The target is shikimate kinase from Ktedonosporobacter rubrisoli.

Target sequence: MKVILFGLSGSGKSTVGTLLKKRYEFPVLEADDDVELRYNGVWPAEEHLIDASFEETNLRVLEMQHVFYITSWLEKDRIREFSARGFQIILLVASLEELLRRRQARDGAYPPALVQRAKKNYRIFRDTIQEPMISPLFALTLDMLKTSPEQAVQRILDLLQSPE

Starting nanobody, numbered sequentially along the chain: QVQLQESGGGLVQAGGSLRLSCAASGTISSDNIMGWYRQAPGKEREFVAAILGDGSTEYADSVKGRFTISRDNAKNTVYLQMNSLKPEDTAVYYCAVYRPALNFDSIRVYWGQGTQVTVSS

Modelled complex:
Amino acid sequence: MKVILFGLSGSGKSTVGTLLKKRYEFPVLEADDDVELRYNGVWPAEEHLIDASFEETNLRVLEMQHVFYITSWLEKDRIREFSARGFQIILLVASLEELLRRRQARDGAYPPALVQRAKKNYRIFRDTIQEPMISPLFALTLDMLKTSPEQAVQRILDLLQSPE
Amino acid sequence: QVQLQESGGGLVQAGGSLRLSCAASGTISSDNIMGWYRQAPGKEREFVAAILGDGSTEYADSVKGRFTISRDNAKNTVYLQMNSLKPEDTAVYYCAVYRPALNFDSIRVYWGQGTQVTVSS
Repeated sequence: MKVILFGLSGSGKSTVGTLLKKRYEFPVLEADDDVELRYNGVWPAEEHLIDASFEETNLRVLEMQHVFYITSWLEKDRIREFSARGFQIILLVASLEELLRRRQARDGAYPPALVQRAKKNYRIFRDTIQEPMISPLFALTLDMLKTSPEQAVQRILDLLQSPE
Repeated sequence: QVQLQESGGGLVQAGGSLRLSCAASGTISSDNIMGWYRQAPGKEREFVAAILGDGSTEYADSVKGRFTISRDNAKNTVYLQMNSLKPEDTAVYYCAVYRPALNFDSIRVYWGQGTQVTVSS
């Protein structure tokens, strides 16, 4: 099976991934962990190197046959290519306010500059997923304001067990 | 791996001053945001101050005009000059380094172990 959990931080994607890995023993790969491990826990200083590292992970995952890939970063050309390769892309969404609230409950209150960066990234994410050529490519969209991580896992399992 | 070590905490009388330092080990750049947070007993960790890669600074309203954040990029060190200290400034002070990426969700926050600041009346 080839599955992508696509959503911003605070959407619950890592919690869903942990449940899939621990309770159902699915082969879960988180993009953030893969990049961090590649650099022995020391991320590159320059943003373009970080972006290139995530793209390298995307390219490697494209060739995998059995993976639950968890990522918050996909450009529209890559979304199209994953879909063409038979990946089922599951979109996890929440409001910007809730994403920020959940992140700050975890990390502590952010300085204003990071809040503005989060707003910018949210707009990019929203614009990408709403494009007419992109939006039909998602196999399932889960509203994580209304869906618990356990309910999300059940919805995912139901999707994967569909006859068609 | 980024490791952070705070120093400069201690006991001081109200109206006094302290200067906190936080040295970062590992690879960081001038583009990283560095900052200070604090946590008093029974309270949530709160933002105090940050210095951005372009040198601009941000402060919580409760410390504006009394605290000054600065950094020395050659030493990978951030400082917090705390003047006109009040008993309500009593807390454990934590250094933070943010490693930003184009996608905000890839940002990692690295925390120091904390240094105690106690302001007596």

All structures and binding effects here are predictions from modelled interfaces, not measurements.

## Candidate 1

Q: The parent sequence, meaning the best nanobody so far, has no reliable pose, so its CDR1 residue T27 has no known partner. Does T27M cost us any predicted binding?

A: No cost; predicted binding holds. The longer, nonpolar methionine leaves the pose uncertain, and the parent stays.

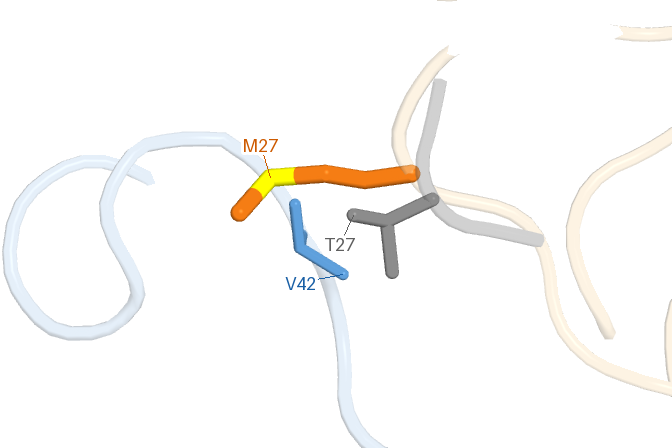
T27M near target V42, with the old binder laid onto the new pose (old side chain gray, new orange, target blue). In every panel, a dashed line is a polar contact in that particular model; a bond that most other predictions lack is treated as absent in the text.

## Candidate 2

Q: Nanobody E58 in CDR2 and N103 and F104 in CDR3 have no established contacts. What does E58V+N103H+F104L do to the strength of the complex?

A: It weakens it in the model and is dropped. No dependable pose emerges to explain why.

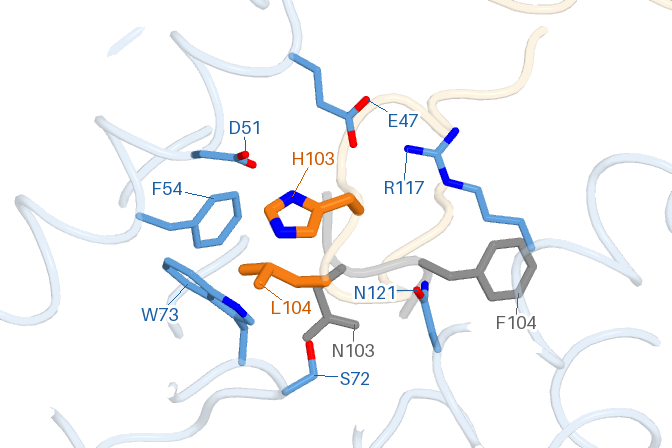
N103H+F104L near target D51, F54 and W73, with the old binder laid onto the new pose.

## Candidate 3

Q: The CDR3 arginines R99 and R108 are also unplaced. Is R99N+R108D a help, a hindrance, or neither?

A: A predicted hindrance, so both arginines stay. Losing positive charge may matter, but the pose remains too uncertain to tell.

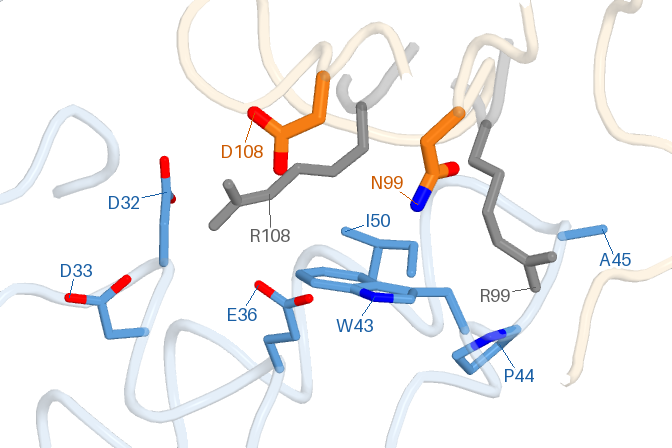
R99N+R108D near target D32, D33, E36 and W43.

## Candidate 4

Q: Might R99L+N103V+R108E, at CDR3 positions still without known partners, be expected to bind more poorly?

A: Yes, poorer binding is expected, and the parent stays. Removing these arginines again accompanies a loss, though no trustworthy pose shows the cause.

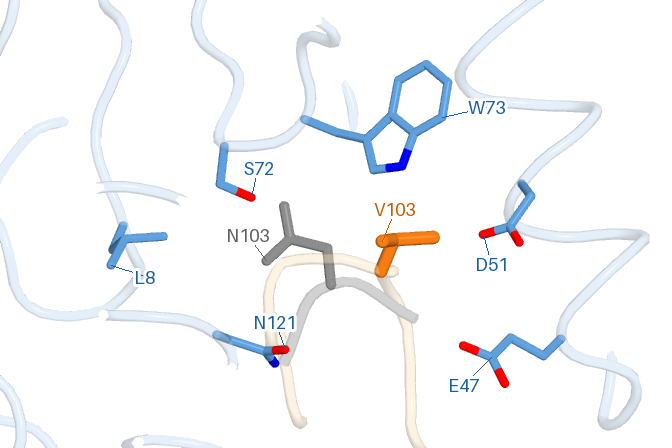
N103V near target D51, S72 and W73.

## Candidate 5

Q: Neither T27 in CDR1 nor Y98 in CDR3 has a settled contact. Does T27S+Y98R cost us anything?

A: Yes, predicted binding falls, and the pair is discarded. The pose stays unresolved, but adding positive charge is evidently no general remedy.

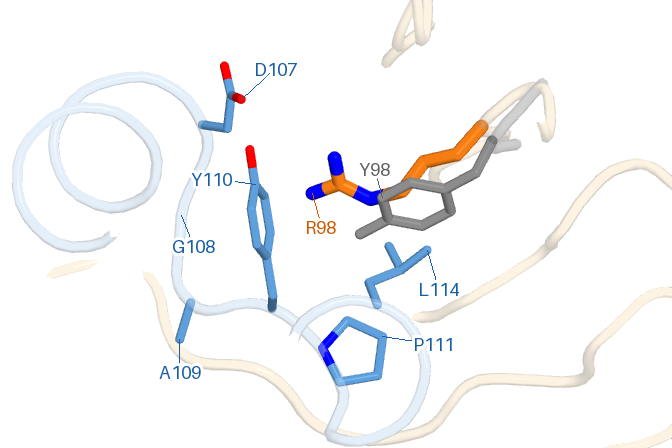
Y98R near target Y110, P111 and L114.

## Candidate 6

Q: What does N103Q, which lengthens an unplaced CDR3 amide, do to the complex's strength?

A: Nothing notable is predicted. The glutamine rests against target W73, but that is not enough to displace the parent.

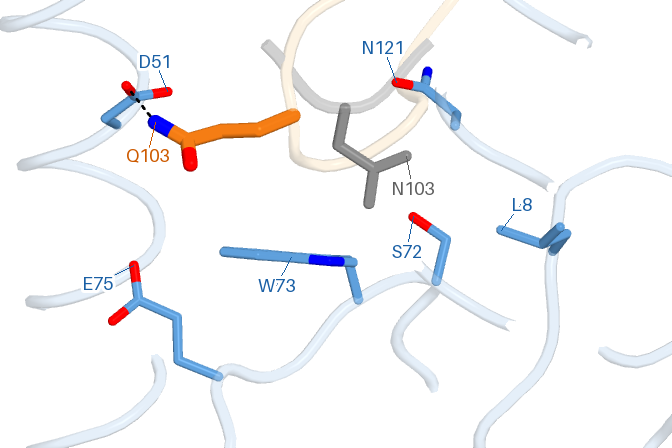
N103Q near target D51, W73 and E75.

## Candidate 7

Q: Nanobody F104 still has no defined partner. What is the verdict on F104V: help, hindrance, or neither?

A: Neither, by prediction, and the parent stays. With no settled pose either way, this says little about the ring's value.

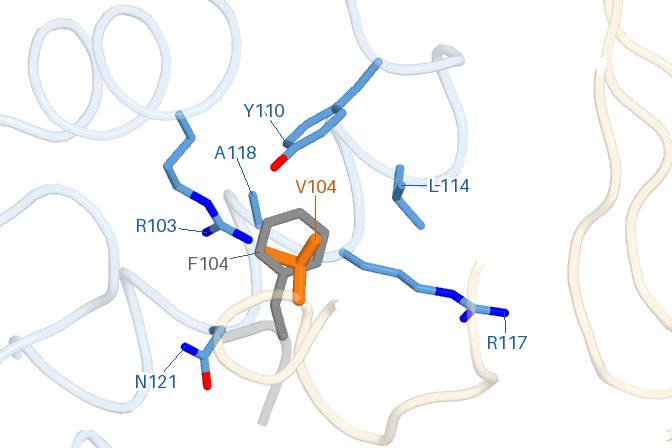
F104V near target L114, R117 and N121.

## Candidate 8

Q: D31 in CDR1 and V109 in CDR3 have no assigned contacts. Might D31K+V109T be expected to bind more poorly?

A: No; it should bind far better, and it becomes the parent sequence. The nanobody now has a defined pose, yet neither new residue touches the target steadily, so their contacts do not explain the gain. The charge reversal or a shift in loop shape may act indirectly.

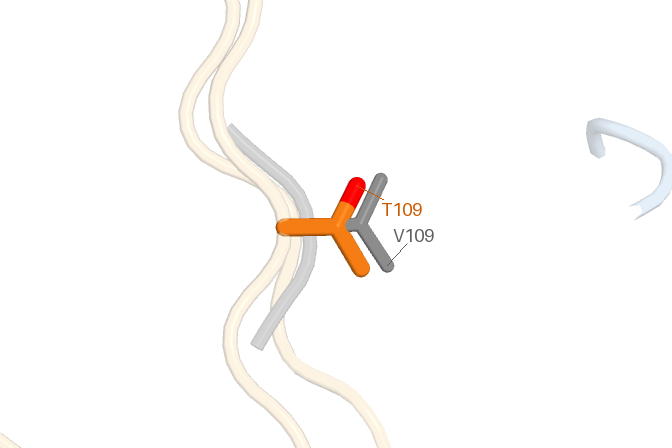
V109T, with no target residue close enough to draw.

## Candidate 9

Q: Nanobody T27 now grazes target V42 and A45, while F104 lies against target D51, F54 and W73. Does T27I+F104L cost us anything?

A: Yes, a great deal of predicted binding, so the parent stays. I27 packs on target V42, and L104 keeps target W73 and reaches I124 but leaves D51 and F54. Hydrogen bonds to the target backbone at N40 and A45 also disappear. A flat ring may suit this aromatic patch better than leucine, though either mutation could be responsible.

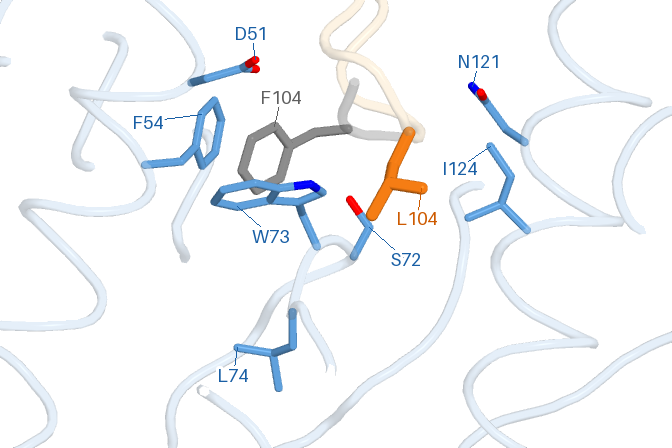
F104L near target F54, W73 and I124.

## Candidate 10

Q: In CDR3, P100 rests on target L114 and R117, N103 hydrogen-bonds to target D51 and W73, and F104 sits against D51, F54 and W73. What does P100I+N103R+F104Y do to the complex?

A: It strengthens it in the model and is carried forward. I100 retains only target R117. Nanobody R103 keeps the backbone bonds to D51 and W73 and forms a salt bridge with target E75. Y104 preserves the ring's packing and hydrogen-bonds to target E55 and, through its backbone, R117. These polar additions plausibly outweigh a lost salt bridge between nanobody R108 and target D32, but no single mutation can take the credit.

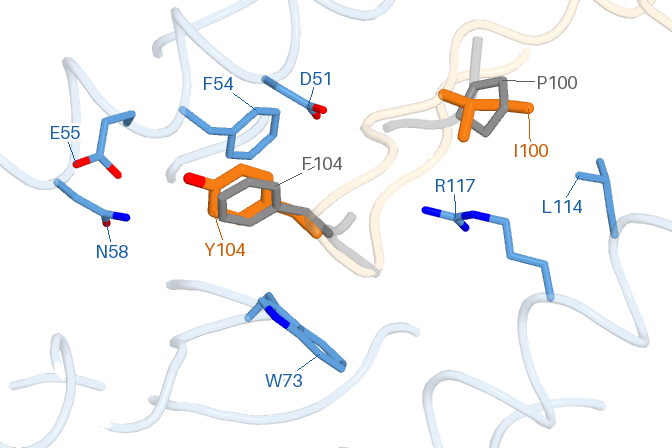
P100I+F104Y near target F54, E55, W73 and R117.

## Candidate 11

Q: In CDR3, S106 hydrogen-bonds to target D32 and S72 and touches W43, while I107 leans on target L114. Does S106P+I107P help, hinder, or do neither?

A: It is a large predicted hindrance and is rejected. The pose becomes unreliable. Proline lacks serine's hydroxyl and a backbone NH, and consecutive prolines probably constrain the loop badly.

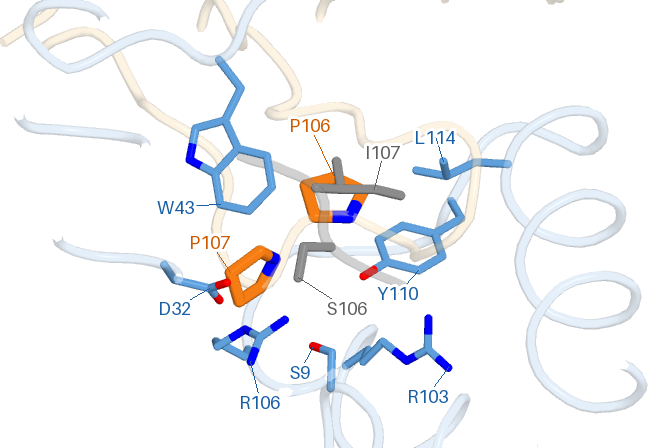
S106P+I107P near target D32, W43 and L114.

## Candidate 12

Q: L52 in CDR2 packs on target A113, and S106 bonds to target D32 and S72 beside W43. Might L52V+S106H be expected to bind more poorly?

A: Yes, much poorer binding is expected, so the parent stays. The shorter V52 only brushes A113. H106 keeps the D32 bond and reaches target F54 but loses S72, while framework packing on target G108 and A109 slips away. The histidine may be too bulky here, although the valine could contribute.

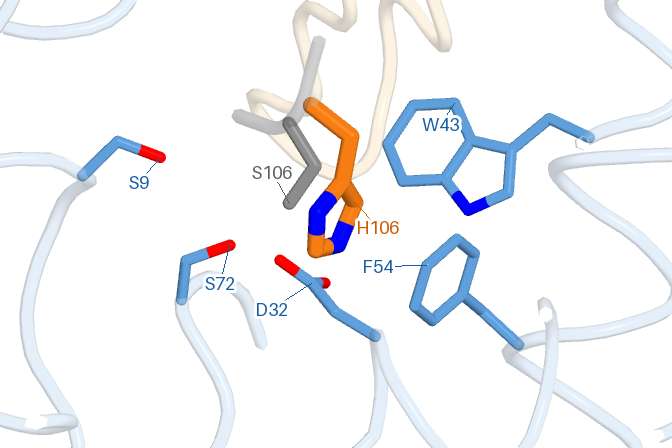
S106H near target D32, W43, F54 and S72.

## Candidate 13

Q: Nanobody Y104 packs on target D51, F54 and W73 and bonds to E55 and R117. Does Y104H cost us anything?

A: No, it gains predicted binding and becomes the parent sequence. H104 gives up D51 and E55, keeps F54, W73 and R117, and hydrogen-bonds to target D32 and S72. The backbones of nanobody D105 and S106 also gain bonds to target R117 and S72, respectively. This lone mutation suggests that a compact, polar ring can keep the aromatic packing while satisfying nearby polar groups.

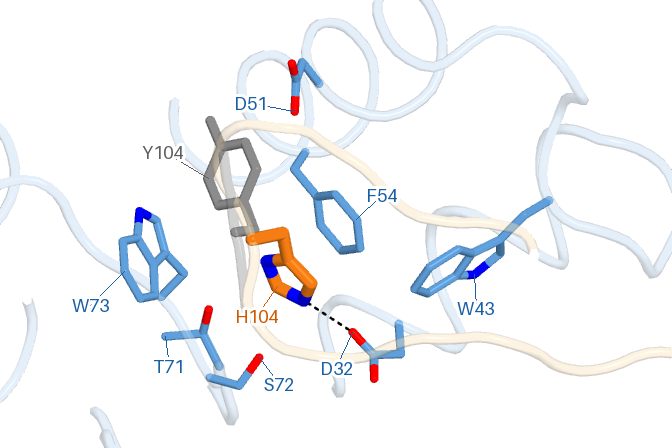
Y104H near target D32, F54, S72 and W73.

## Candidate 14

Q: S29 in CDR1 touches target A45. D105 in CDR3 packs on target L8 and W73, hydrogen-bonds to S9, R117 and N121, and forms a salt bridge with the target's R103. What does S29G+D105E do to the complex?

A: It greatly weakens the modelled complex and is dropped. G29 hardly reaches A45. E105 keeps the S9 bond and salt bridge but loses W73 and the bonds to R117 and N121, while nanobody H104 loses its bond to target D32. Since the charge is unchanged, the extra length may be the trouble, though glycine could also loosen CDR1.

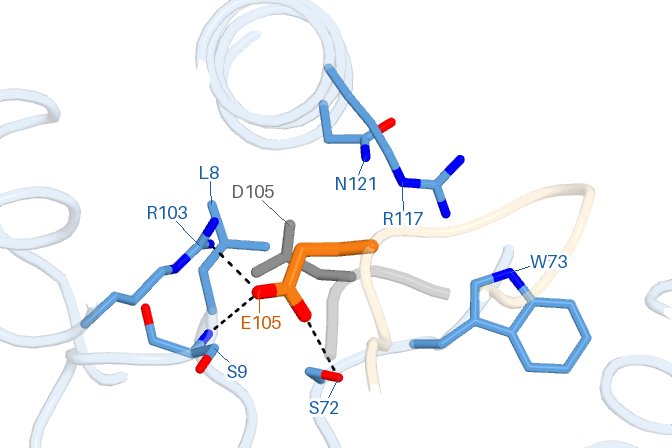
D105E near target S9, R103, R117 and N121.

## Candidate 15

Q: Nanobody S29 touches target A45, D105 pairs with target R103, and R108 forms salt bridges with target D32, D33 and E36 beside W43. Is S29L+D105H+R108G a help, a hindrance, or neither?

A: A severe hindrance in the prediction; the parent stays. No credible pose survives. Removing charges that complement the target is a likely cause, but the mutations cannot be judged separately.

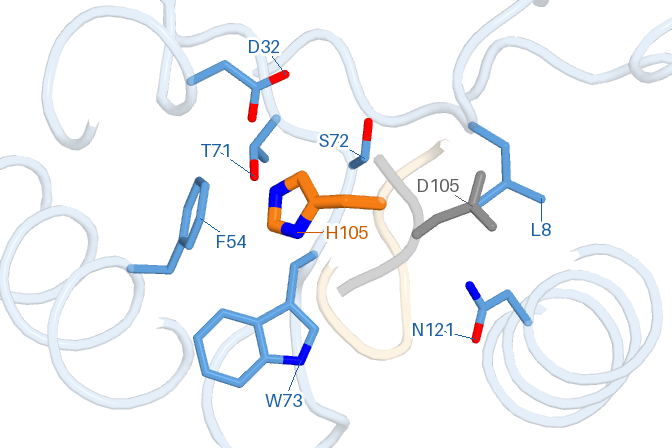
D105H near target L8, W73 and N121.

## Candidate 16

Q: In CDR3, Y98 packs on target P111 and L114, D105 pairs with target R103, and Y110 touches target V42 and bonds to the W43 backbone. Might Y98G+D105E+Y110D be expected to bind more poorly?

A: Yes, far poorer binding is expected, and it is set aside. The pose becomes uncertain. Stripping both tyrosines probably removes useful packing, and D105E again appears in a loss without being isolated.

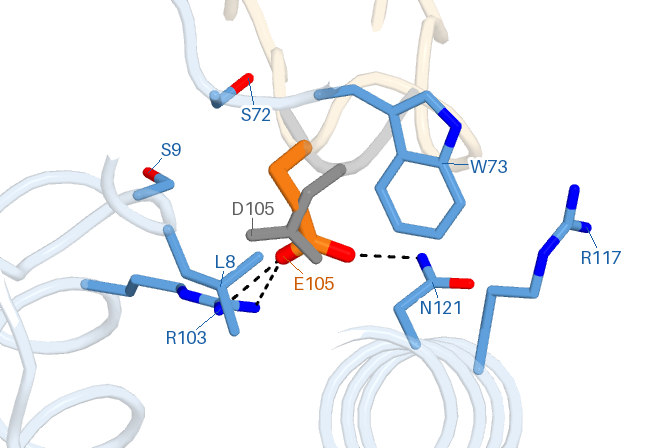
D105E near target L8, S9, R103 and N121.

## Candidate 17

Q: Nanobody S29 touches target A45, I100 rests on target R117, and L102 packs on target E47 with a backbone bond to D51. Does S29T+I100M+L102H cost us anything?

A: No cost; predicted binding is about the same, and the parent stays. T29 skims target A45 and E46, M100 adds target L114, and H102 keeps the backbone bond but leaves E47. Gains and losses may simply cancel.

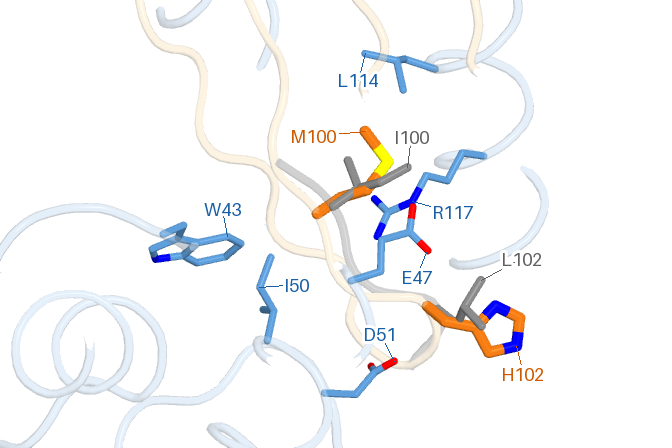
I100M+L102H near target E47, D51, L114 and R117.

## What this target wants

The best design is candidate 13, which carries D31K+P100I+N103R+F104H+V109T. It is predicted to bind far better than the start, with a confidently modelled interface.

Final sequence: QVQLQESGGGLVQAGGSLRLSCAASGTISSKNIMGWYRQAPGKEREFVAAILGDGSTEYADSVKGRFTISRDNAKNTVYLQMNSLKPEDTAVYYCAVYRIALRHDSIRTYWGQGTQVTVSS

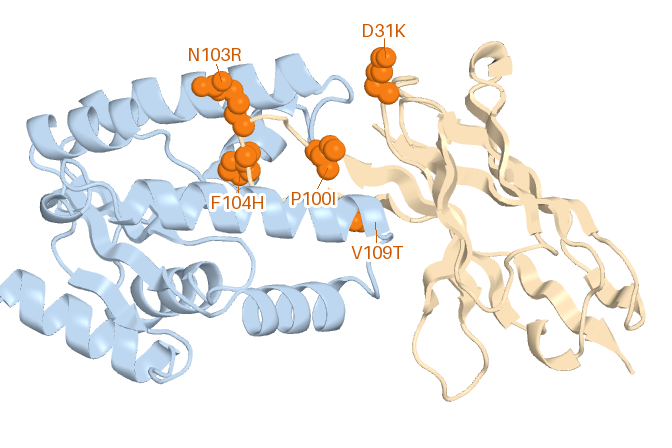
The final complex, target pale blue and nanobody pale orange, with side chains that differ from the start as orange spheres.

The predictions favor an interface carried by CDR3. The clearest preference is a small polar ring, histidine, at nanobody position 104, against target F54 and W73 and within reach of D32 and S72. Combined mutations suggest a short acid at 105 for target R103 and N121, and a small hydroxyl at 106 for target D32 and S72. Arginine suits position 108, facing the acidic helix at target D32, D33 and E36, and position 103, facing target E75.

Around this core, nanobody R99 and Y110 hold the target's V42–A45 loop, while nanobody F47, L52, E58 and Y98 cover target P111–L114. The models also favor keeping K31 and T109 together, although neither makes steady contact. Positions 29, 100 and 102 appear to tolerate some change.

The predictions argue against prolines at 106 and 107, bulk at 106, leucine at 104, a longer or uncharged residue at 105, and loss of the CDR3 arginines or tyrosines. Each of these warnings comes from mutations made together, so the blame on any one is uncertain.